# Reading the interface of a minibinder against an Alba-like protein

The target is a DNA/RNA-binding protein Alba-like domain-containing protein from flowering plants. Its site centres on a helix and the loop preceding it.

Target sequence: MEQVTEGISNINITDSSNNNHYNNNNNKKNRIQVSNTKQPLFFYVNLAKRYMQQHNDVELSALGMAISTVVTISEILKNNGFAVVKKITTSTVDINESSGRPIQKAKIEIVLEKSEKFDELMAIAAGEVAEDN

Starting binder, 93 residues: SIQAEIEEIAGQLFYMDEISERIKKHSKSPEKKAKAKEVLDKIDVLLQLAQAFYGLNDEEDEEKRERLQREIAKEIMKLMPDAKKQFEEDLIN

Co-folded model of the target and the binder:
């Protein structure tokens, strides 16, 4: 499947205004950068579950208006019993946009880890899978 | 729309992921376990592309955002058929 790897590399190389903390093929396979509030919460919730299953922990991050989306994802996972919050970090980052006018944005990072019920809850969801042999 | 198409593909990827993970873990057939791993590897790449697509929603340069999202969506749509075909032919047939 050579085209998949080539496509990812081309995207990362040709675009300097995508910041580097979006790169998760190297050392940050359990990190999700969430963008604005019009997004499919279902995608991020399921991706977070997948990363917790693979790595025990997942890191969610967002800037500006997308912060509420990260908080919502975290609350869904906590309230449904999949995750516990391990760490929350807030900061302010500077974004250089036009000549002479930097823009500041708030940033949040939330680290979630598996709850004690995680494996049980994932098995219930998998009960819809047809067994083979 | 491109957003709606990617959302549908992502839903299919999570469906395929749940089934493929269960087969990899529980199947009594070593051949099916190996094929499940192959499908899961393809799903990994497609989910990374989807994550890159959604990560660009915060890009403030609208022209750049639309251009890059279109390129990522093209790559997803190019690769998804092979992953889905292998899932359907090798794991559920």
């Amino acid at each position: 499947m050579e085209q998949v790897t080539e496509g990812i590399s081309n995207i990362n190389i040709t675009d300097s205004s995508n910041n580097n903390h979006y790169n998760n093929n190297n050392n940050k396979k359990n990190r999700i950068q969430v963008s604005n509030t019009k997004q499919p919460l279902f995608f991020y919730v399921n991706l977070a579950k997948r990363y917790m299953q693979q790595h025990n922990d997942v890191e969610l991050s967002a800037l500006g208006m997308a912060i509420s989306t990260v908080v919502t994802i975290s609350e869904i996972l906590k309230n449904n019993g999949f995750a516990v919050v391990k760490k929350i970090t807030t900061s302010t980052v500077d974004i250089n946009e036009s000549s002479g006018r930097p823009i500041q944005k708030a940033k949040i990072e939330i680290v979630l880890e598996k709850s004690e019920k995680f494996d049980e809850l994932m098995a219930i969801a998998a009960g819809e899978v047809a067994e083979d042999n | 729309s491109i957003q709606a198409e990617i959302e549908e593909i992502a839903g299919q990827l999570f469906y395929m992921d749940e089934i493929s993970e269960r087969i990899k873990k529980h199947s009594k057939s070593p051949e099916k376990k190996a094929k499940a791993k192959e499908v899961l590897d393809k799903i990994d790449v497609l989910l990374q592309l989807a994550q890159a697509f959604y990560g660009l929603n915060d890009e403030e340069d609208e022209e750049k955002r639309e251009r890059l999202q279109r390129e990522i969506a093209k790559e997803i749509m190019k690769l998804m058929p092979d992953a889905k075909k292998q899932f359907e032919e090798d794991l559920i047939n």

Initially, binder Phe14, Ala50, Gln51 and Tyr54 gather around target Phe43, while binder Asp17 and Asp44 form salt bridges with target Arg50. All structures and outcomes here come from computation, not from an assay. Each round mutates the baseline, the best binder so far.

## Round 1: Asp44Glu and Ala52Glu

Is this variant predicted to bind more strongly than the baseline?

Result: No, it is predicted to be far weaker. Binder Asp44 pairs with target Arg50, while binder Ala52 has no stable partner. The variant cannot be placed reliably. A lengthened salt-bridging side chain or the added charge could be responsible, and both mutations are dropped.

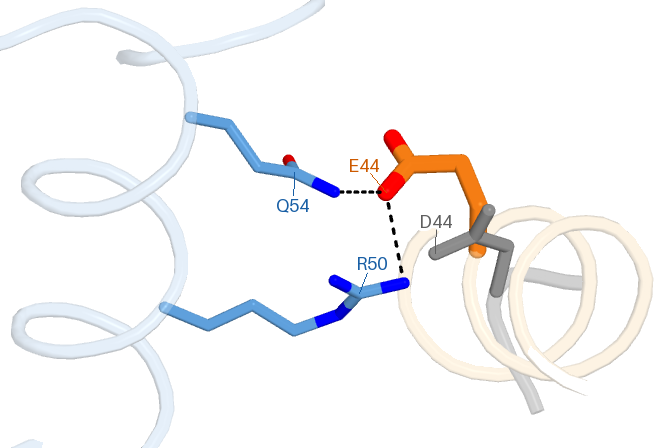
Asp44Glu, with the old side chain gray, the new one orange, and target Arg50 and Gln54 blue. The close-ups each come from a single predicted structure, whose polar contacts are dashed; some don't hold up in repeat predictions, and the text doesn't count them.

## Round 2: Lys32Arg

Should we expect Lys32Arg to boost binding?

Result: No, expect essentially no change. Neither positive side chain holds onto the target from this helix 2 position, so the baseline stands.

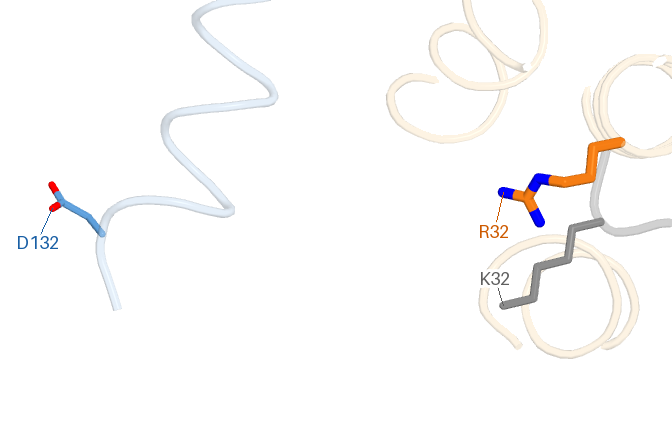
Lys32Arg with target Asp132.

## Round 3: Glu21Phe

True or false: Glu21Phe costs some predicted binding.

Result: False; predicted binding improves. The glutamate has no lasting contact, whereas the ring rests against target Gln53, plausibly burying more surface. The binder shifts, adding a backbone hydrogen bond between its Leu40 and target Arg50. Glu21Phe joins the baseline.

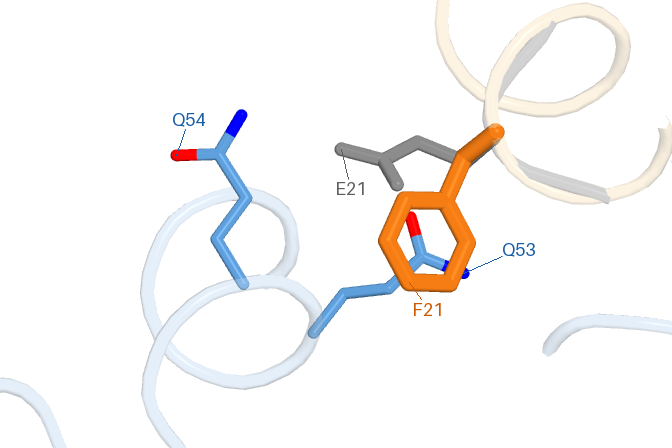
Glu21Phe with target Gln53 and Gln54, the old binder overlaid on the new pose.

## Round 4: Glu7Tyr and Gly11Glu

Is this variant expected to keep, gain or lose binding?

Result: It is expected to gain. Binder Glu7 only grazes target Phe42 and binder Gly11 lacks a partner, but both replacements pack against that ring. As the pose shifts, binder Arg22 also forms a salt bridge with target Glu128. Neither mutation can be credited alone, and both are kept.

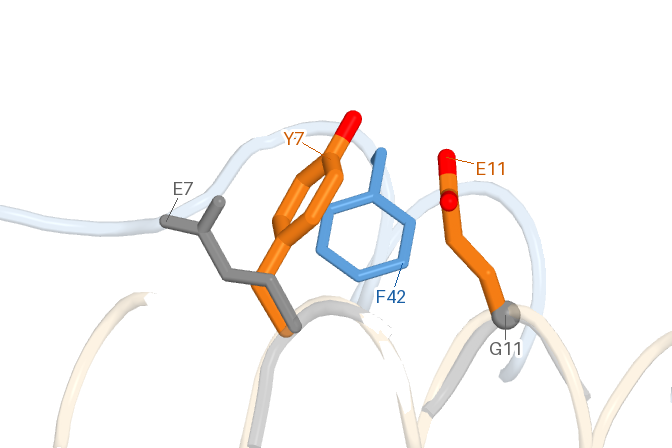
Glu7Tyr and Gly11Glu with target Phe42.

## Round 5: Ile43Lys, Leu47Ile and Leu68Tyr

Is this variant a stronger predicted binder than the baseline?

Result: No, it is modelled as much weaker and is discarded. In the baseline, binder Leu47 leans on target Arg50, binder Ile43 skims it, and binder Leu68 brushes target Gln3. Lysine might repel the arginine, but no dependable pose emerges to check this.

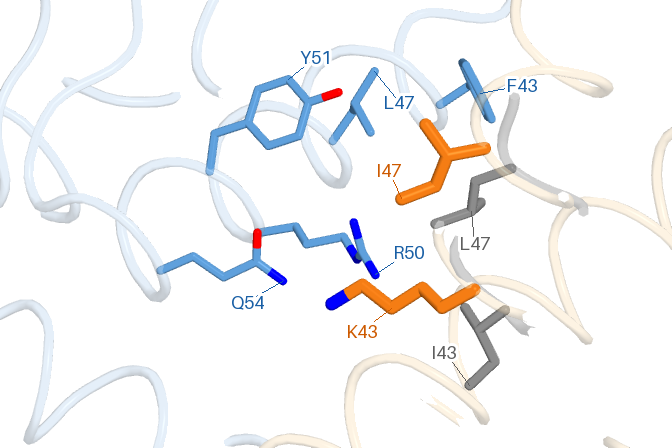
Leu47Ile and Ile43Lys overlaid on the earlier pose, with target Phe43, Leu47 and Arg50.

## Round 6: Phe14Asn

Should we expect Phe14Asn to strengthen binding?

Result: No, expect a steep decline. Binder Phe14 nestles among target Phe42, Phe43, Asn46 and Leu47. Small, polar asparagine probably cannot fill this largely hydrophobic patch, and the variant finds no convincing position. Phenylalanine stays.

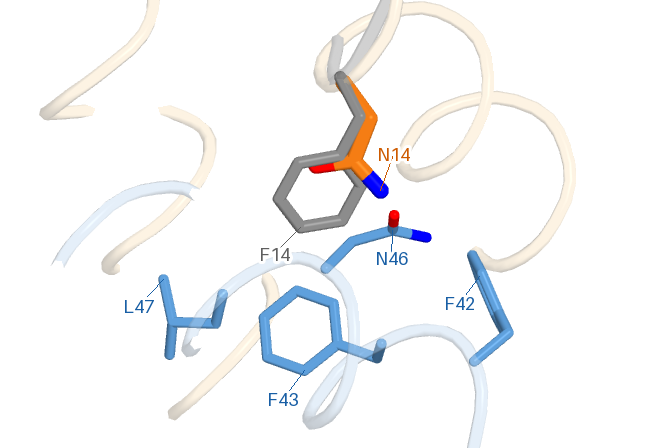
Phe14Asn overlaid on the earlier pose, with target Phe42, Phe43, Asn46 and Leu47.

## Round 7: Tyr7Met and Leu40Tyr

True or false: this pair sacrifices some predicted binding.

Result: False; predicted binding is retained. Methionine covers target Phe42 as tyrosine does. Binder Tyr40 turns a glancing contact with target Arg50 into packing and hydrogen-bonds to target Gln54, but binder Arg22 loses its salt bridge. These changes may cancel, and the baseline stands.

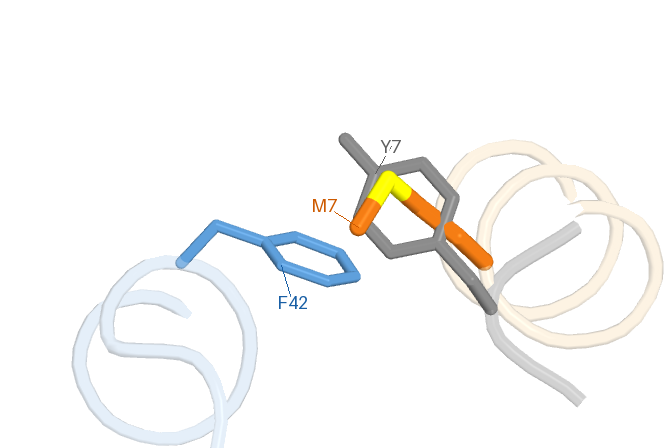
Tyr7Met with target Phe42.

## Round 8: Tyr54Val

Is Tyr54Val expected to keep, gain or lose binding?

Result: It is expected to lose some. Tyrosine lies against target Pro40 and Phe43, with a backbone hydrogen bond to target Asn36. Valine meets target Gln39, Phe43 and Tyr44 in a shifted pose lacking binder Arg22's salt bridge. The ring seems to fit this loop better and is retained.

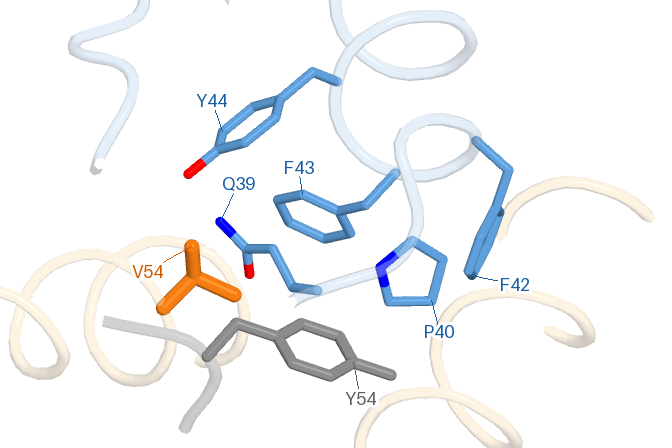
Tyr54Val with target Gln39, Pro40, Phe43 and Tyr44.

## Round 9: Phe21Glu

Is the Phe21Glu variant predicted to bind more strongly than the baseline?

Result: No, the prediction is weaker. Glutamate trades packing against target Gln53 for a hydrogen bond to target Gln54, and binder Arg22 separates from target Glu128. As in round 3, the ring appears more useful, so it stays.

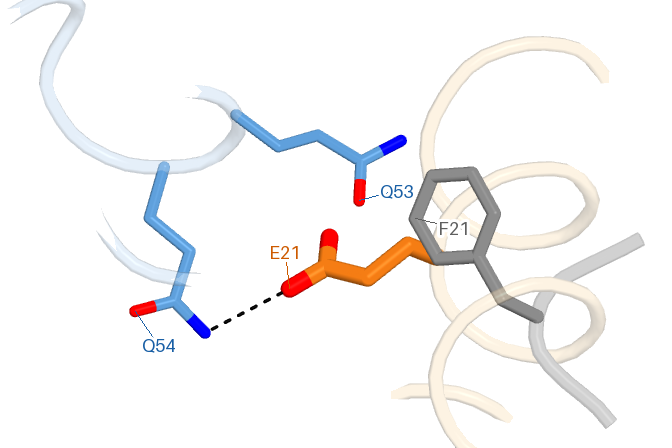
Phe21Glu with target Gln53 and Gln54.

## Round 10: Glu18Gly, Gln51Ser and Met77Lys

Should we expect these mutations to boost binding?

Result: Yes, a boost is predicted. Binder position 18 still only brushes the target, Ser51 preserves the contact with target Phe43, and binder position 77 remains without a partner. Binder Ile19 newly settles against target Ala126, perhaps because smaller side chains allow a closer approach. Their separate effects are unknown, and all three mutations enter the baseline.

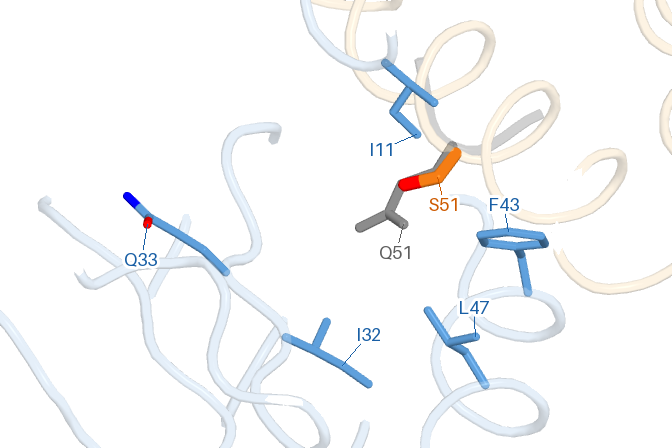
Gln51Ser with target Ile11, Phe43 and Leu47.

## Round 11: Glu11Arg and Phe21Met

True or false: this pair costs some predicted binding.

Result: True, predicted binding falls. Arginine still meets target Phe42 and methionine target Gln53, but binder Ile19 leaves target Ala126 and binder Arg22 loses its salt bridge. Either the charge reversal or the missing ring could cause this shift. Neither mutation is kept.

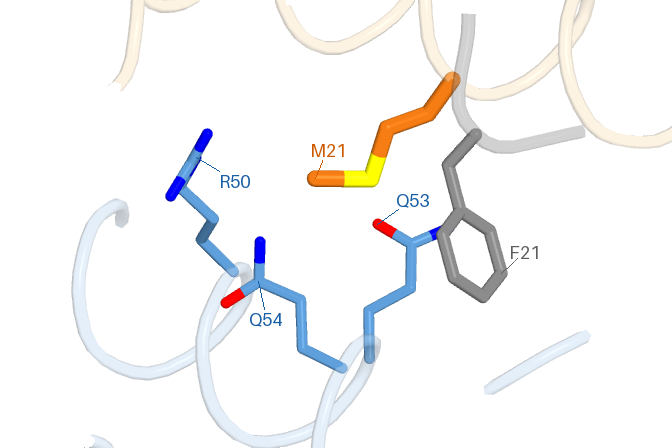
Phe21Met with target Arg50, Gln53 and Gln54.

## Round 12: Ile19Ser and Leu68Ser

Should we expect this variant to keep, gain or lose binding?

Result: Expect a large loss. Binder Ile19 rests on target Ala126, while binder Leu68 has no regular target partner. The serines leave the pose uncertain, possibly by removing hydrophobic bulk from the interface or the binder's own fold. Both are rejected.

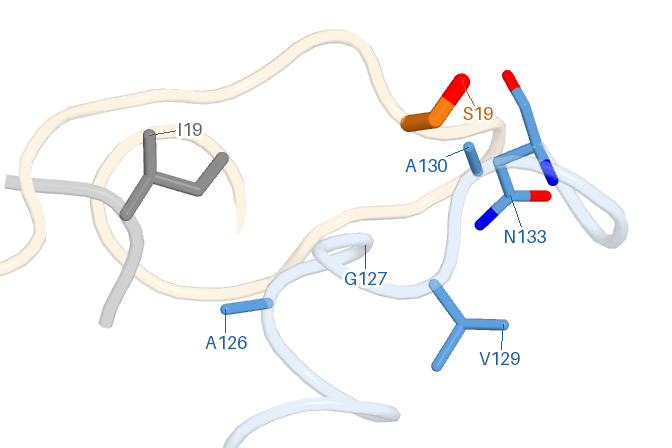
Ile19Ser overlaid on the earlier pose, with target Ala126 and Val129.

## Round 13: Ile43Tyr, Asp44Glu and Tyr54Lys

Is this variant modelled as a stronger binder than the baseline?

Result: No, it is modelled as far weaker and is set aside. The mutations alter a neighbour of target Arg50, one of its salt-bridge partners, and the ring covering target Pro40 and Phe43. No trustworthy pose results. Asp44Glu also features in round 1, but is isolated in neither round.

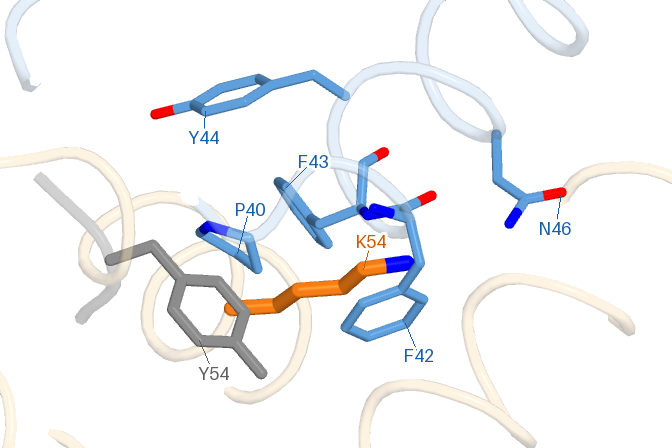
Tyr54Lys overlaid on the earlier pose, with target Pro40, Phe42 and Phe43.

## Round 14: Phe21Met and Asn57Asp

Should we expect this pair to improve binding?

Result: No, expect a decline. Methionine keeps contact with target Gln53, while binder position 57 moves its hydrogen bond from the target's Lys38 backbone to target Thr37. Binder Arg22 again loses its salt bridge, which may contribute. The baseline stands.

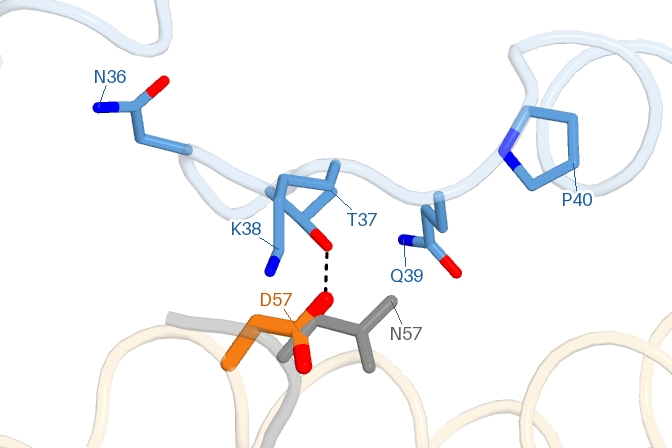
Asn57Asp with target Asn36, Thr37 and Lys38.

## Round 15: Phe14Asn and Gln48Tyr

True or false: these mutations reduce predicted binding.

Result: True, predicted binding drops sharply. The variant has no reliable placement and is discarded. Binder Gln48 merely grazes target Ile11, whereas binder Phe14 sits against target Phe43, Asn46 and Leu47. Round 6 suggests that losing this ring is explanation enough.

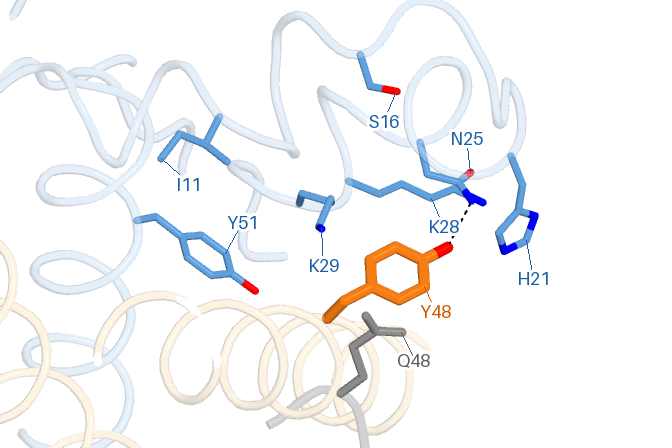
Gln48Tyr overlaid on the earlier site is not needed to see target Ile11, Ser16 and Tyr51.

## Round 16: Asn57Asp and Glu75Lys

Is this variant expected to keep, gain or lose binding?

Result: It is expected to keep it. Aspartate again exchanges target Lys38 for Thr37, and binder position 75 has no stable partner either way. This points toward Phe21Met as the likelier cause of round 14's decline. The baseline is unchanged.

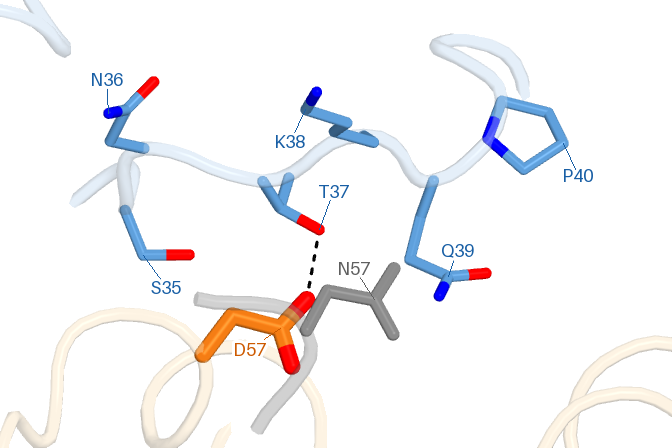
Asn57Asp with target Ser35, Thr37 and Lys38.

## Round 17: Phe14Tyr, Ile43Gln and Ile72Phe

Is this variant predicted to bind more tightly than the baseline?

Result: No, it is predicted to be much weaker and is dropped. Binder Ile43 and Ile72 only skim target Arg50 and Ile8, respectively, while binder Phe14 occupies the hydrophobic patch. An added hydroxyl might fit poorly there, but with three mutations and no credible pose, the cause remains open.

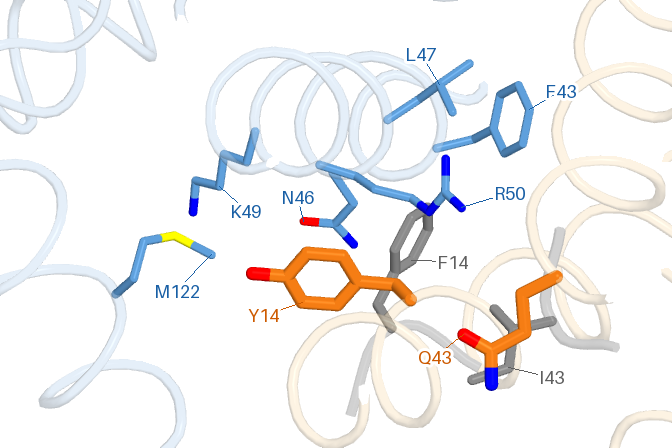
Phe14Tyr and Ile43Gln with target Phe43, Asn46, Leu47 and Arg50.

## Round 18: Gln48Phe

Should we expect Gln48Phe to boost binding?

Result: No, expect about the same. Like glutamine, phenylalanine hardly reaches target Ile11, so its hydrophobic surface apparently goes unused. The mutation is not adopted.

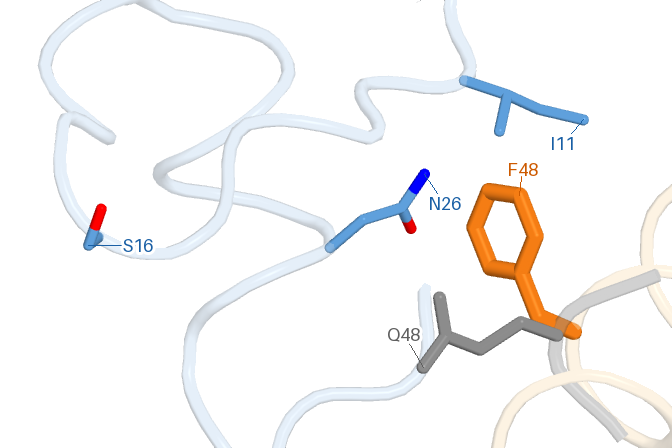
Gln48Phe with target Ile11, Ser16 and Asn26.

## What this target wants

The best design is the round 10 baseline, carrying Glu7Tyr, Gly11Glu, Glu18Gly, Glu21Phe, Gln51Ser and Met77Lys. It has a confidently modelled interface and is predicted to bind far better than the start.

Final sequence: SIQAEIYEIAEQLFYMDGISFRIKKHSKSPEKKAKAKEVLDKIDVLLQLASAFYGLNDEEDEEKRERLQREIAKEIKKLMPDAKKQFEEDLIN

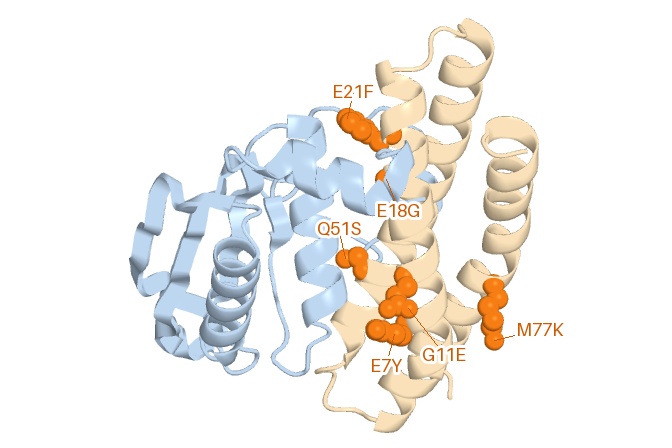
The final complex, target pale blue and binder pale orange, with side chains that differ from the start as orange spheres.

The predictions favor aromatic rings at three binder positions, each supported by a single mutation: Phe14 against target Phe43, Asn46 and Leu47, Tyr54 against target Pro40 and Phe43, and Phe21 against target Gln53. They also favor covering target Phe42 from binder positions 7 and 11, though that evidence comes from combined mutations.

Around this core, the favored design pairs binder Asp17 and Asp44 with target Arg50 and binder Arg22 with target Glu128, and places hydrophobic binder Ile19 on target Ala126.

The predictions argue against replacing the three rings with small or charged side chains. More tentatively, they discourage changing binder positions 43, 44 and 47 beside target Arg50, or stripping hydrophobic bulk from binder positions 19 and 68 together.